The target was aminoglycoside N(6')-acetyltransferase type 1.

Target sequence: MMTIRTAEITDLNALLVLSEQIGRLHFENAPLTFKQPSAADKPFWLSLLNDESTLFLLAESENLVVGFLTATITINDTIPFIVSCPICRVGTIVVDEAHRAAGIGTQLMDACAQWATSQGAAQIRLEVMAFNQSAQQFYQQLGFQDQSHIMCRYLD

Starting binder sequence: SEFERQAEELKDLAEELVDKEGKDPELRAEVRARLINLLALASKRLNDEQIDEITDMFMDALDVLLNGKEKADYEKFREMVKKIIERIKELLQ

In silico complex, binder last:
Amino acid sequence: MMTIRTAEITDLNALLVLSEQIGRLHFENAPLTFKQPSAADKPFWLSLLNDESTLFLLAESENLVVGFLTATITINDTIPFIVSCPICRVGTIVVDEAHRAAGIGTQLMDACAQWATSQGAAQIRLEVMAFNQSAQQFYQQLGFQDQSHIMCRYLD
Amino acid sequence: SEFERQAEELKDLAEELVDKEGKDPELRAEVRARLINLLALASKRLNDEQIDEITDMFMDALDVLLNGKEKADYEKFREMVKKIIERIKELLQ
């Protein structure tokens, strides 16, 4: 039976196993943007686990952490031509590679959507790298649509 | 230095936690947050091997803090914090 719960600081080691998977994928496909997983990841995730403004959800199956999601709420209060509605921004979502296709990502996102609604957000936003076609397909199946593009030009 | 300032503040809070025998949930939460923030600050100036060593020490201290039941547990935590700070100072020289 799979459950969704709030991550605790004591979950760090399990989260590192998962974060290494997504970090390796990103480094292998975009090494000019992402570093290899490193020891610096540990204090980063600890700091985020300690951040009260961050939603940090775990998916747990039979006492094993099989996925996690992080998100925050942002509100524009400075730019006059941008609406002030709260926006939920997903930072990271990862599902253990051995447990994919079991609906874990969907359950994490559904819990995130419930939290976002409770915070007054009317939309969820995320960024996905262009190389990651499977993640893009997953988000499209969940109802995400392209809103904008981040484009890169390398300089000599 | 900012590390030394935060390290001294953390040592003071750890002593206060001992004096209160861990019976102040807000103080315990603040000490936990300060400990984690100090780790993040220190790691900016350390290499991977040093970060691994220091993080392990921090996680051991966190375990004592989170599972503390008696004054002796918080005294142990205080001593662990002192050792961590001294080790980081050695590594930053």
């Amino acid at each position: 039976m799979m459950t969704i719960r709030t991550a605790e600081i004591t979950d760090l080691n399990a989260l590192l196993v998962l974060s290494e998977q997504i970090g390796r994928l990103h480094f292998e496909n975009a090494p000019l943007t992402f570093k290899q997983p490193s020891a610096a990841d540990k204090p980063f995730w600890l700091s985020l686990l300690n951040d009260e403004s961050t939603l940090f959800l775990l998916a747990e199956s039979e006492n094993l952490v099989v996925g996690f999601l992080t998100a925050t709420i942002t509100i524009n209060d400075t730019i006059p031509f941008i609406v002030s509605c709260p926006i939920c921004r997903v930072g990271t979502i990862v599902v253990d590679e051995a447990h994919r296709a079991a609906g874990i990502g969907t359950q994490l996102m559904d819990a995130c959507a419930q939290w976002a609604t409770s915070q007054g957000a009317a939309q969820i936003r995320l960024e996905v790298m262009a190389f990651n076609q499977s993640a893009q397909q997953f988000y499209q199946q969940l109802g995400f649509q392209d809103q904008s593009h981040i484009m890169c030009r390398y300089l000599d | 230095s900012e590390f030394e300032r935060q390290a001294e503040e953390l040592k003071d809070l750890a002593e206060e936690l001992v004096d209160k025998e861990g019976k102040d949930p807000e103080l315990r939460a603040e000490v936990r947050a300060r400990l984690i923030n100090l780790l993040a600050l220190a790691s900016k100036r350390l290499n991977d091997e040093q970060i691994d060593e220091i993080t392990d020490m921090f996680m051991d201290a966190l375990d004592v803090l989170l599972n503390g039941k008696e004054k002796a547990d918080y005294e142990k935590f205080r001593e662990m914090v002192k050792k961590i700070i001294e080790r980081i100072k050695e590594l930053l020289q």

All structures were computed rather than measured, so every effect on binding described here is a prediction.

The binder mutant I36H/N37Y ranked far lower than the starting design. On helix 2, I36 had rested against target I9, L46 and N50, while N37 only grazed N50. The mutant could not be placed reliably on the target. A polar histidine may suit this largely hydrophobic patch poorly, although the bulky tyrosine could also have contributed.

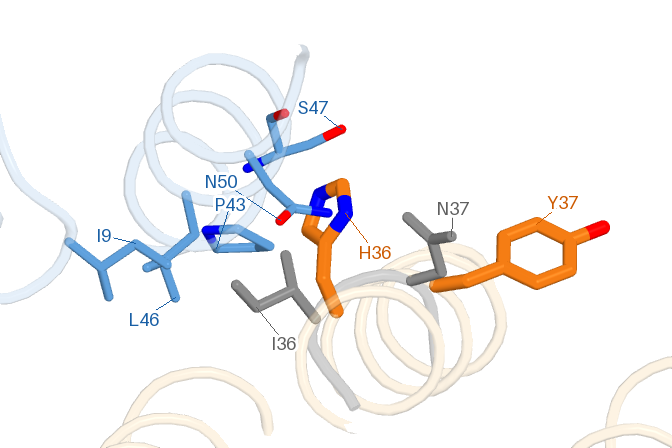
I36H/N37Y is laid onto the earlier pose near target I9, P43, L46, S47 and N50, with old side chains gray, new ones orange and target residues blue. In every panel, a dashed line is a polar contact in that particular model; the text goes by what most predictions agree on, which may be fewer bonds.

A33L/D48K also ranked far below the start. A33 on helix 2 had lain at the edge of target N50, and D48 on helix 3 against target A39. No dependable complex emerged, leaving crowding by leucine and the charge reversal as possible causes.

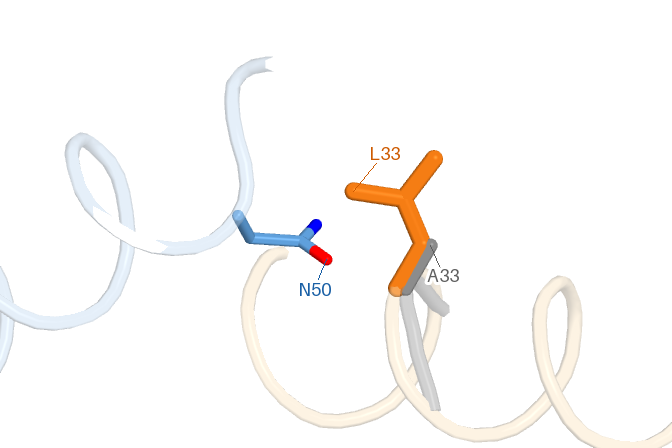
A33L is laid onto the earlier pose beside target N50.

With L39Y/M59A, the design again ranked far lower. L39 on helix 2 had covered target P43, and M59 on helix 3 had met target L12 and L46. The mutant's position was uncertain, but enlarging one side chain and truncating the other plausibly spoiled the hydrophobic fit.

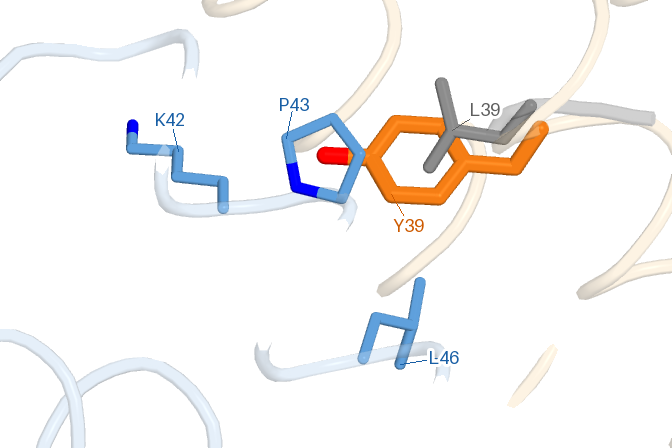
L39Y is shown with target K42, P43 and L46.

Q6F/L39A ranked far lower than the start as well, and gave no reliable binding arrangement. Q6 on helix 1 had made no lasting target contact, so removing the leucine that covered target P43 seemed the likelier cause, though it was not tested alone.

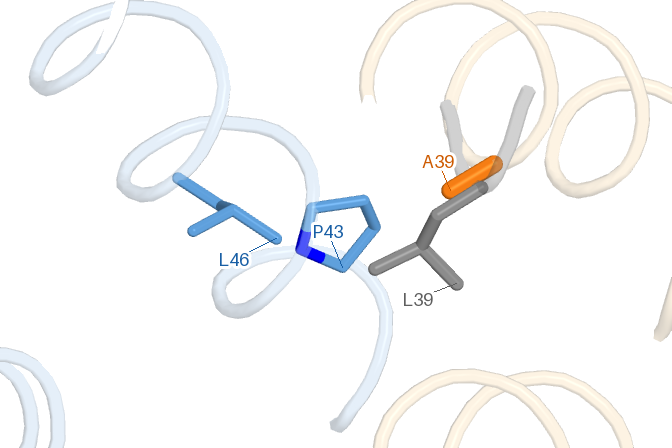
L39A is shown beside target P43 and L46.

R32Q/A40V ranked higher and became the best design so far. Both replacements lay on helix 2. Q32 leaned on target I9 as arginine had, while V40 settled against target P43, which alanine had scarcely reached. Valine's extra methyl groups probably fitted the nonpolar proline ring better.

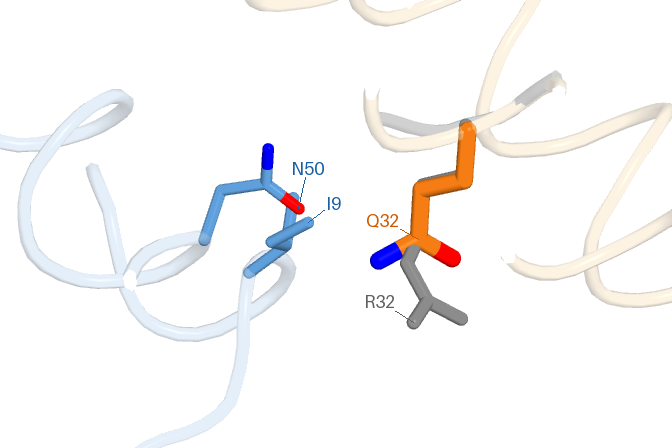
R32Q is shown with target I9 and N50.

Adding A29K/L66R moved the design higher again, and both replacements were carried forward. Neither original residue had engaged the target consistently. K29 on helix 2 now formed a salt bridge with target E52, and R66 on helix 3 formed one with target E8, suggesting that positive charges suited the site's acidic rim.

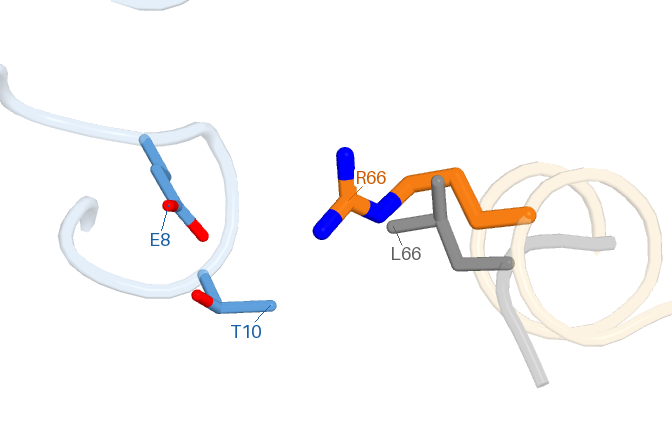
L66R is shown near target E8 and T10.

R5E/Q32R ranked about level with the best design so far and was not kept. Position 5 on helix 1 had no persistent target contact with either residue. Arginine at 32, like glutamine, lay against target I9 and hydrogen-bonded to N50. Binder R66 lost its salt bridge to target E8 without evident cost.

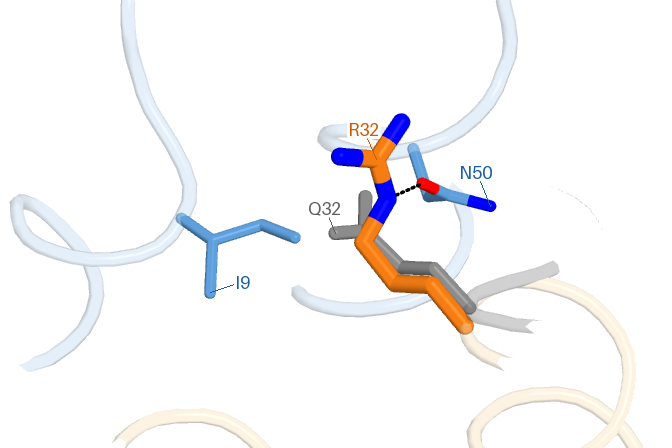
Q32R is shown beside target I9 and N50.

K29R/L91F left the rank essentially unchanged and was set aside. R29 did not retain the salt bridge to target E52, and position 91 on helix 4 stayed out of the interface. Elsewhere, gains such as a backbone hydrogen bond from binder A33 to target N50 may have offset losses such as the contact of binder L39 with target P43.

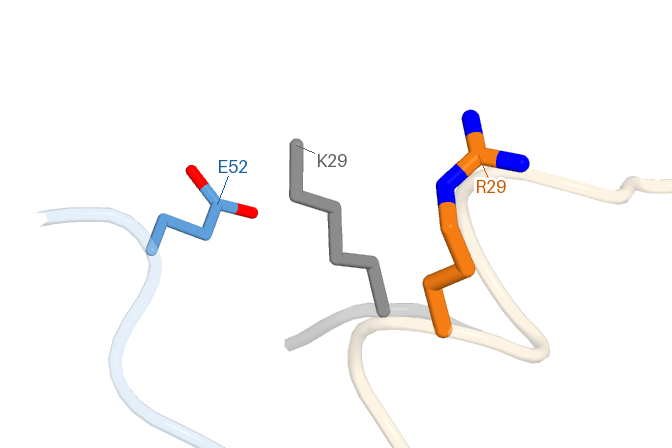
K29R is shown with target E52.

I36Y/T55W ranked far lower than the best design so far. I36 had nestled among target L46, S47 and N50, and T55 on helix 3 had adjoined target K42. Large aromatic rings may not have fitted there, but without a trustworthy complex neither could be singled out.

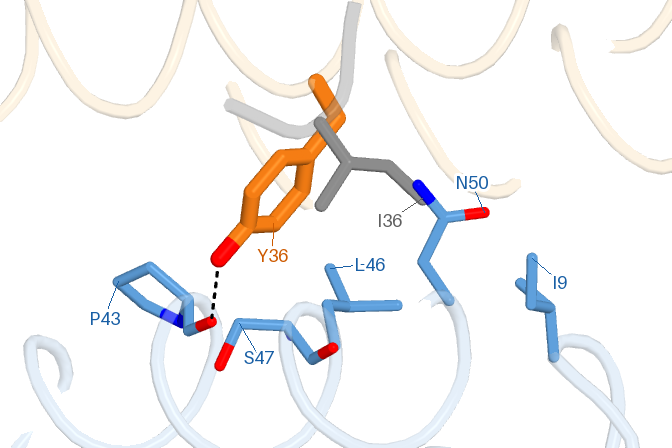
I36Y is shown with target I9, P43, L46, S47 and N50.

Q32R/M59L ranked about the same as the best design so far, which was retained. R32 preserved the hydrogen bond to target N50, and L59 still met target L12 and L46, though both positions lost target I9. Binder L62 gained contact with target L46, while binder R66 lost its salt bridge. Leucine appeared to be an adequate hydrophobic substitute for methionine.

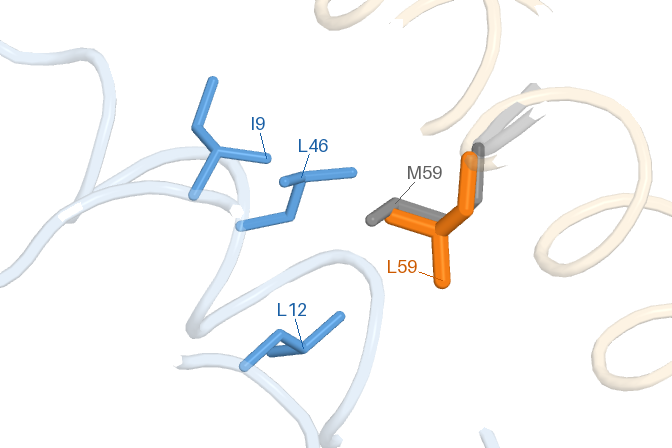
M59L is shown among target I9, L12 and L46.

A33S/D52E ranked higher and became the new best design so far. The serine hydroxyl added little bulk and brought a hydrogen bond to target N50, which alanine had only brushed. Binder E52 lay against target A39, giving up aspartate's salt bridge to target K42. Binder Q32 and M59 also lost contact with target I9, and binder S43 with target P43. The new hydrogen bond may have helped, but the contacts explained the gain only partly.

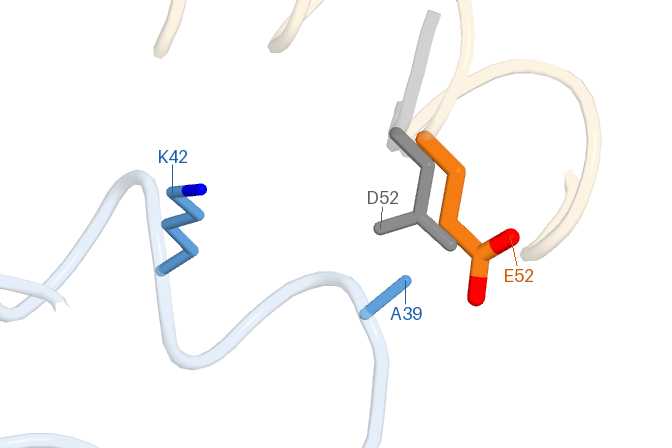
D52E is shown with target A39 and K42.

L62F/R66Y, on helix 3, ranked lower than this new best. Both original residues had by now rested on target I9. F62 kept that contact, whereas Y66 only skimmed target E8. Losing the long arginine side chain from I9 may have mattered, even though binder Q32 regained that residue and binder E52 formed a salt bridge with target K42.

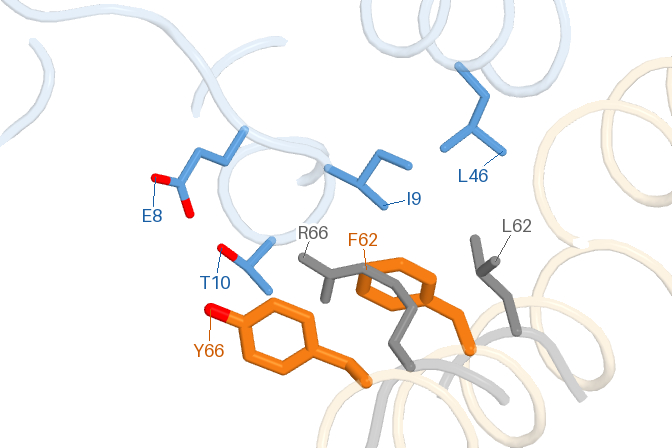
L62F/R66Y is shown with target E8, I9, T10 and L46.

A far lower rank followed I36E/N37D, which had no reliable placement on the target. N37 had made no stable contact, but I36 had sat against target L46, S47 and N50. Burying a charge in place of isoleucine was probably unfavorable, consistent with the large drops of the mutants carrying histidine or tyrosine there.

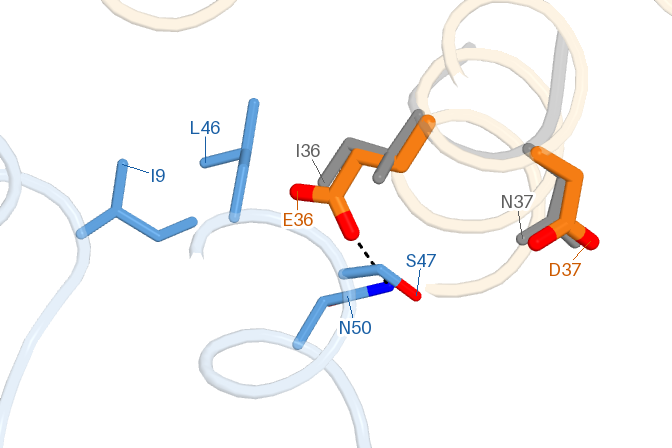
I36E/N37D is shown near target I9, L46, S47 and N50.

S33N/L39M ranked roughly even with the best design so far and was not adopted. N33 maintained the hydrogen bond to target N50, while M39 covered target P43 and also reached L46. Each replacement preserved its position's character, polar at 33 and hydrophobic at 39, which likely explained the tolerance.

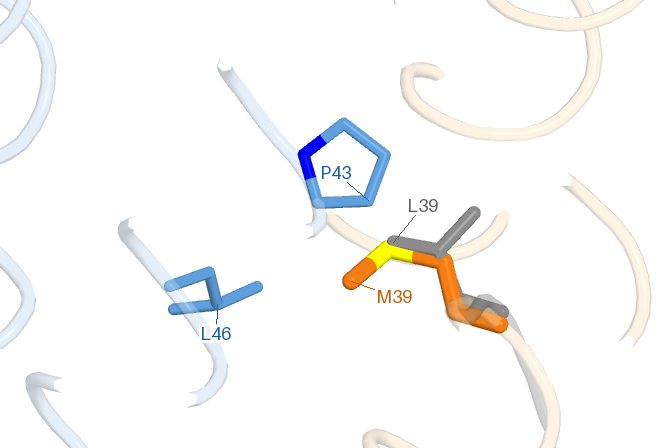
L39M is shown beside target P43 and L46.

The mutant T55I/R66I ranked lower. I55 adjoined target K42 as threonine had, but I66 lost arginine's contact with target I9 and only grazed T10. Helix 2 contacts also shifted, with binder N37 replacing Q32 as a hydrogen-bond partner of target N50. As with tyrosine at 66, the drop accompanied the loss of arginine, although T55I could have shared responsibility.

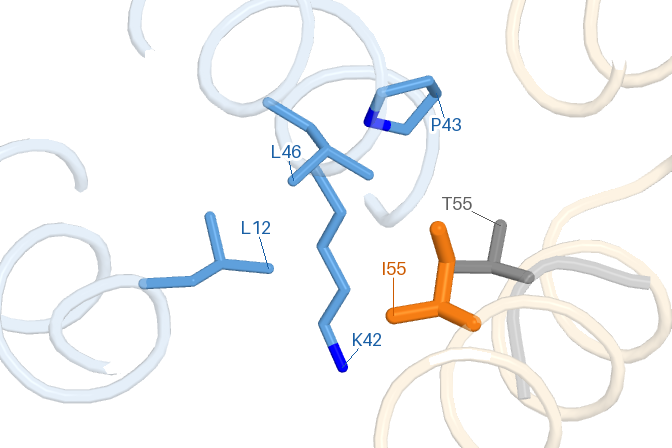
T55I is shown with target L12, K42, P43 and L46.

R5E/E52D likewise ranked lower. Aspartate exchanged the contact with target A39 for the earlier salt bridge to target K42, and binder Q32 and S43 regained target I9 and P43, respectively. R5E made no lasting contact and had been tolerated in an earlier pair, so the result pointed to a preference for glutamate at binder position 52. The contacts did not explain why.

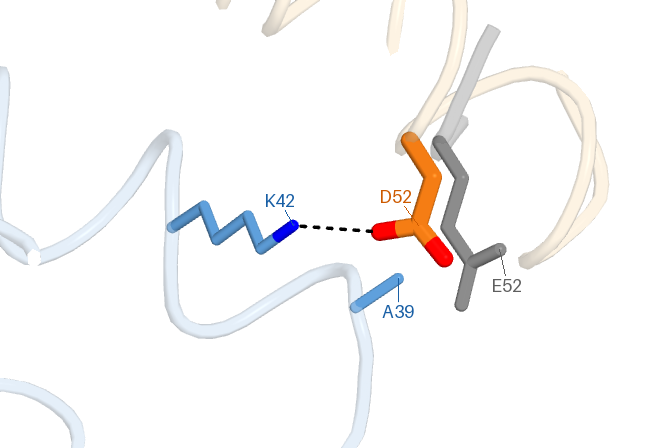
E52D is shown beside target A39 and K42.

V40A/D48L ranked below the best design so far. Alanine at 40 withdrew from target P43 and scarcely reached S47, while L48 lay against target S38 instead of A39. Binder N37 again took over Q32's hydrogen bond to target N50. The drop agreed with a benefit from valine against the proline, though an effect of D48L could not be excluded.

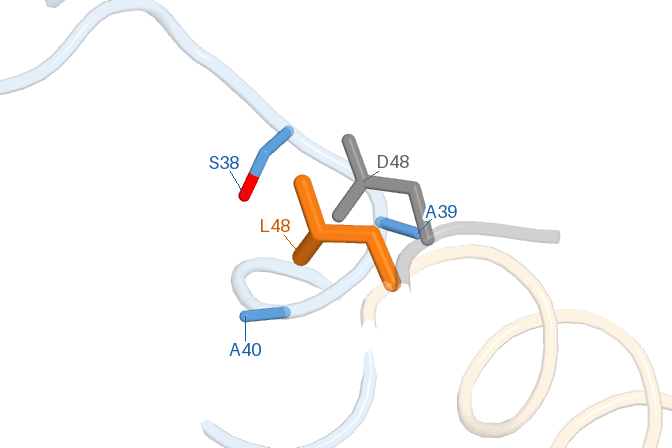
D48L is shown with target S38, A39 and A40.

S33L/L62I ranked far lower. Leucine at 33 lost the hydrogen bond to target N50, and I62 kept only a marginal contact with target I9. Added contacts from binder S43 and E52 evidently did not compensate. Both mutants carrying L33 had fallen sharply, suggesting that a bulky nonpolar group suited the N50 amide poorly, although neither isolated it.

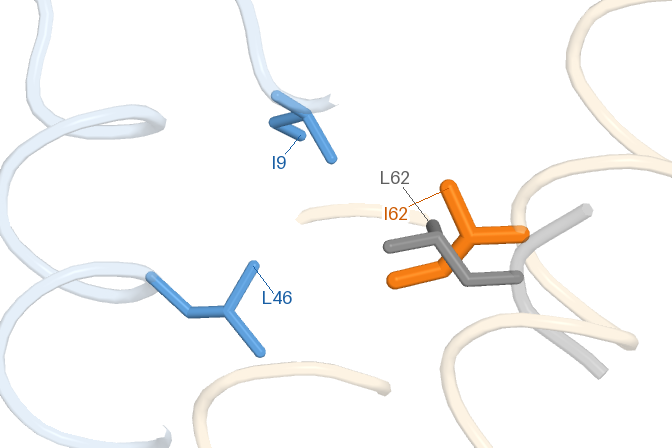
L62I is shown near target I9 and L46.

The best design overall carried A29K/R32Q/A33S/A40V/D52E/L66R. It ranked far higher than the start, and its interface was predicted with confidence.

Final binder sequence: SEFERQAEELKDLAEELVDKEGKDPELRKEVQSRLINLLVLASKRLNDEQIEEITDMFMDALDVLRNGKEKADYEKFREMVKKIIERIKELLQ

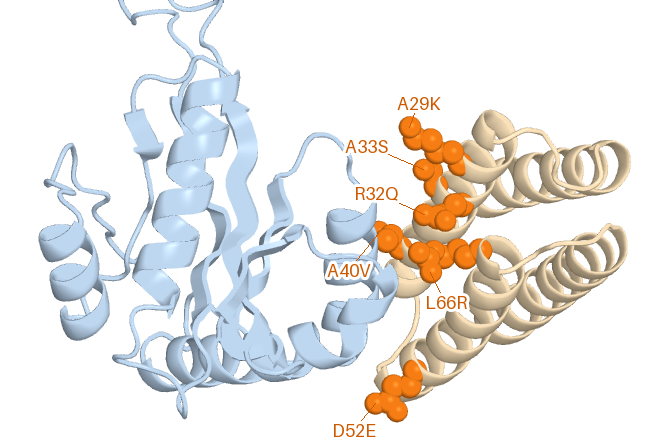
The whole final complex is shown with the target pale blue, the binder pale orange and the side chains that differ from the start as orange spheres.

The predictions favored a binder whose helices 2 and 3 laid medium-sized hydrophobic side chains on the target: I36 against L46, S47 and N50, L39 and V40 against P43, I51 against A39, A40 and P43, M59 against L12 and L46, and L62 against I9. Methionine at binder position 39 and leucine at 59 were tolerated.

Around this core, the predictions favored hydrogen bonds to target N50, from glutamine or arginine at binder position 32 and serine or asparagine at 33. They also favored binder D48 and E52 beside target A39, binder T55 beside target K42, and binder R66 along target I9. Salt bridges were a weaker guide, since even that between binder K29 and target E52 could be lost without a drop. Although all replacements came in pairs, the rankings argued most against charged or aromatic residues at binder position 36, alanine or tyrosine at 39, and leucine at 33.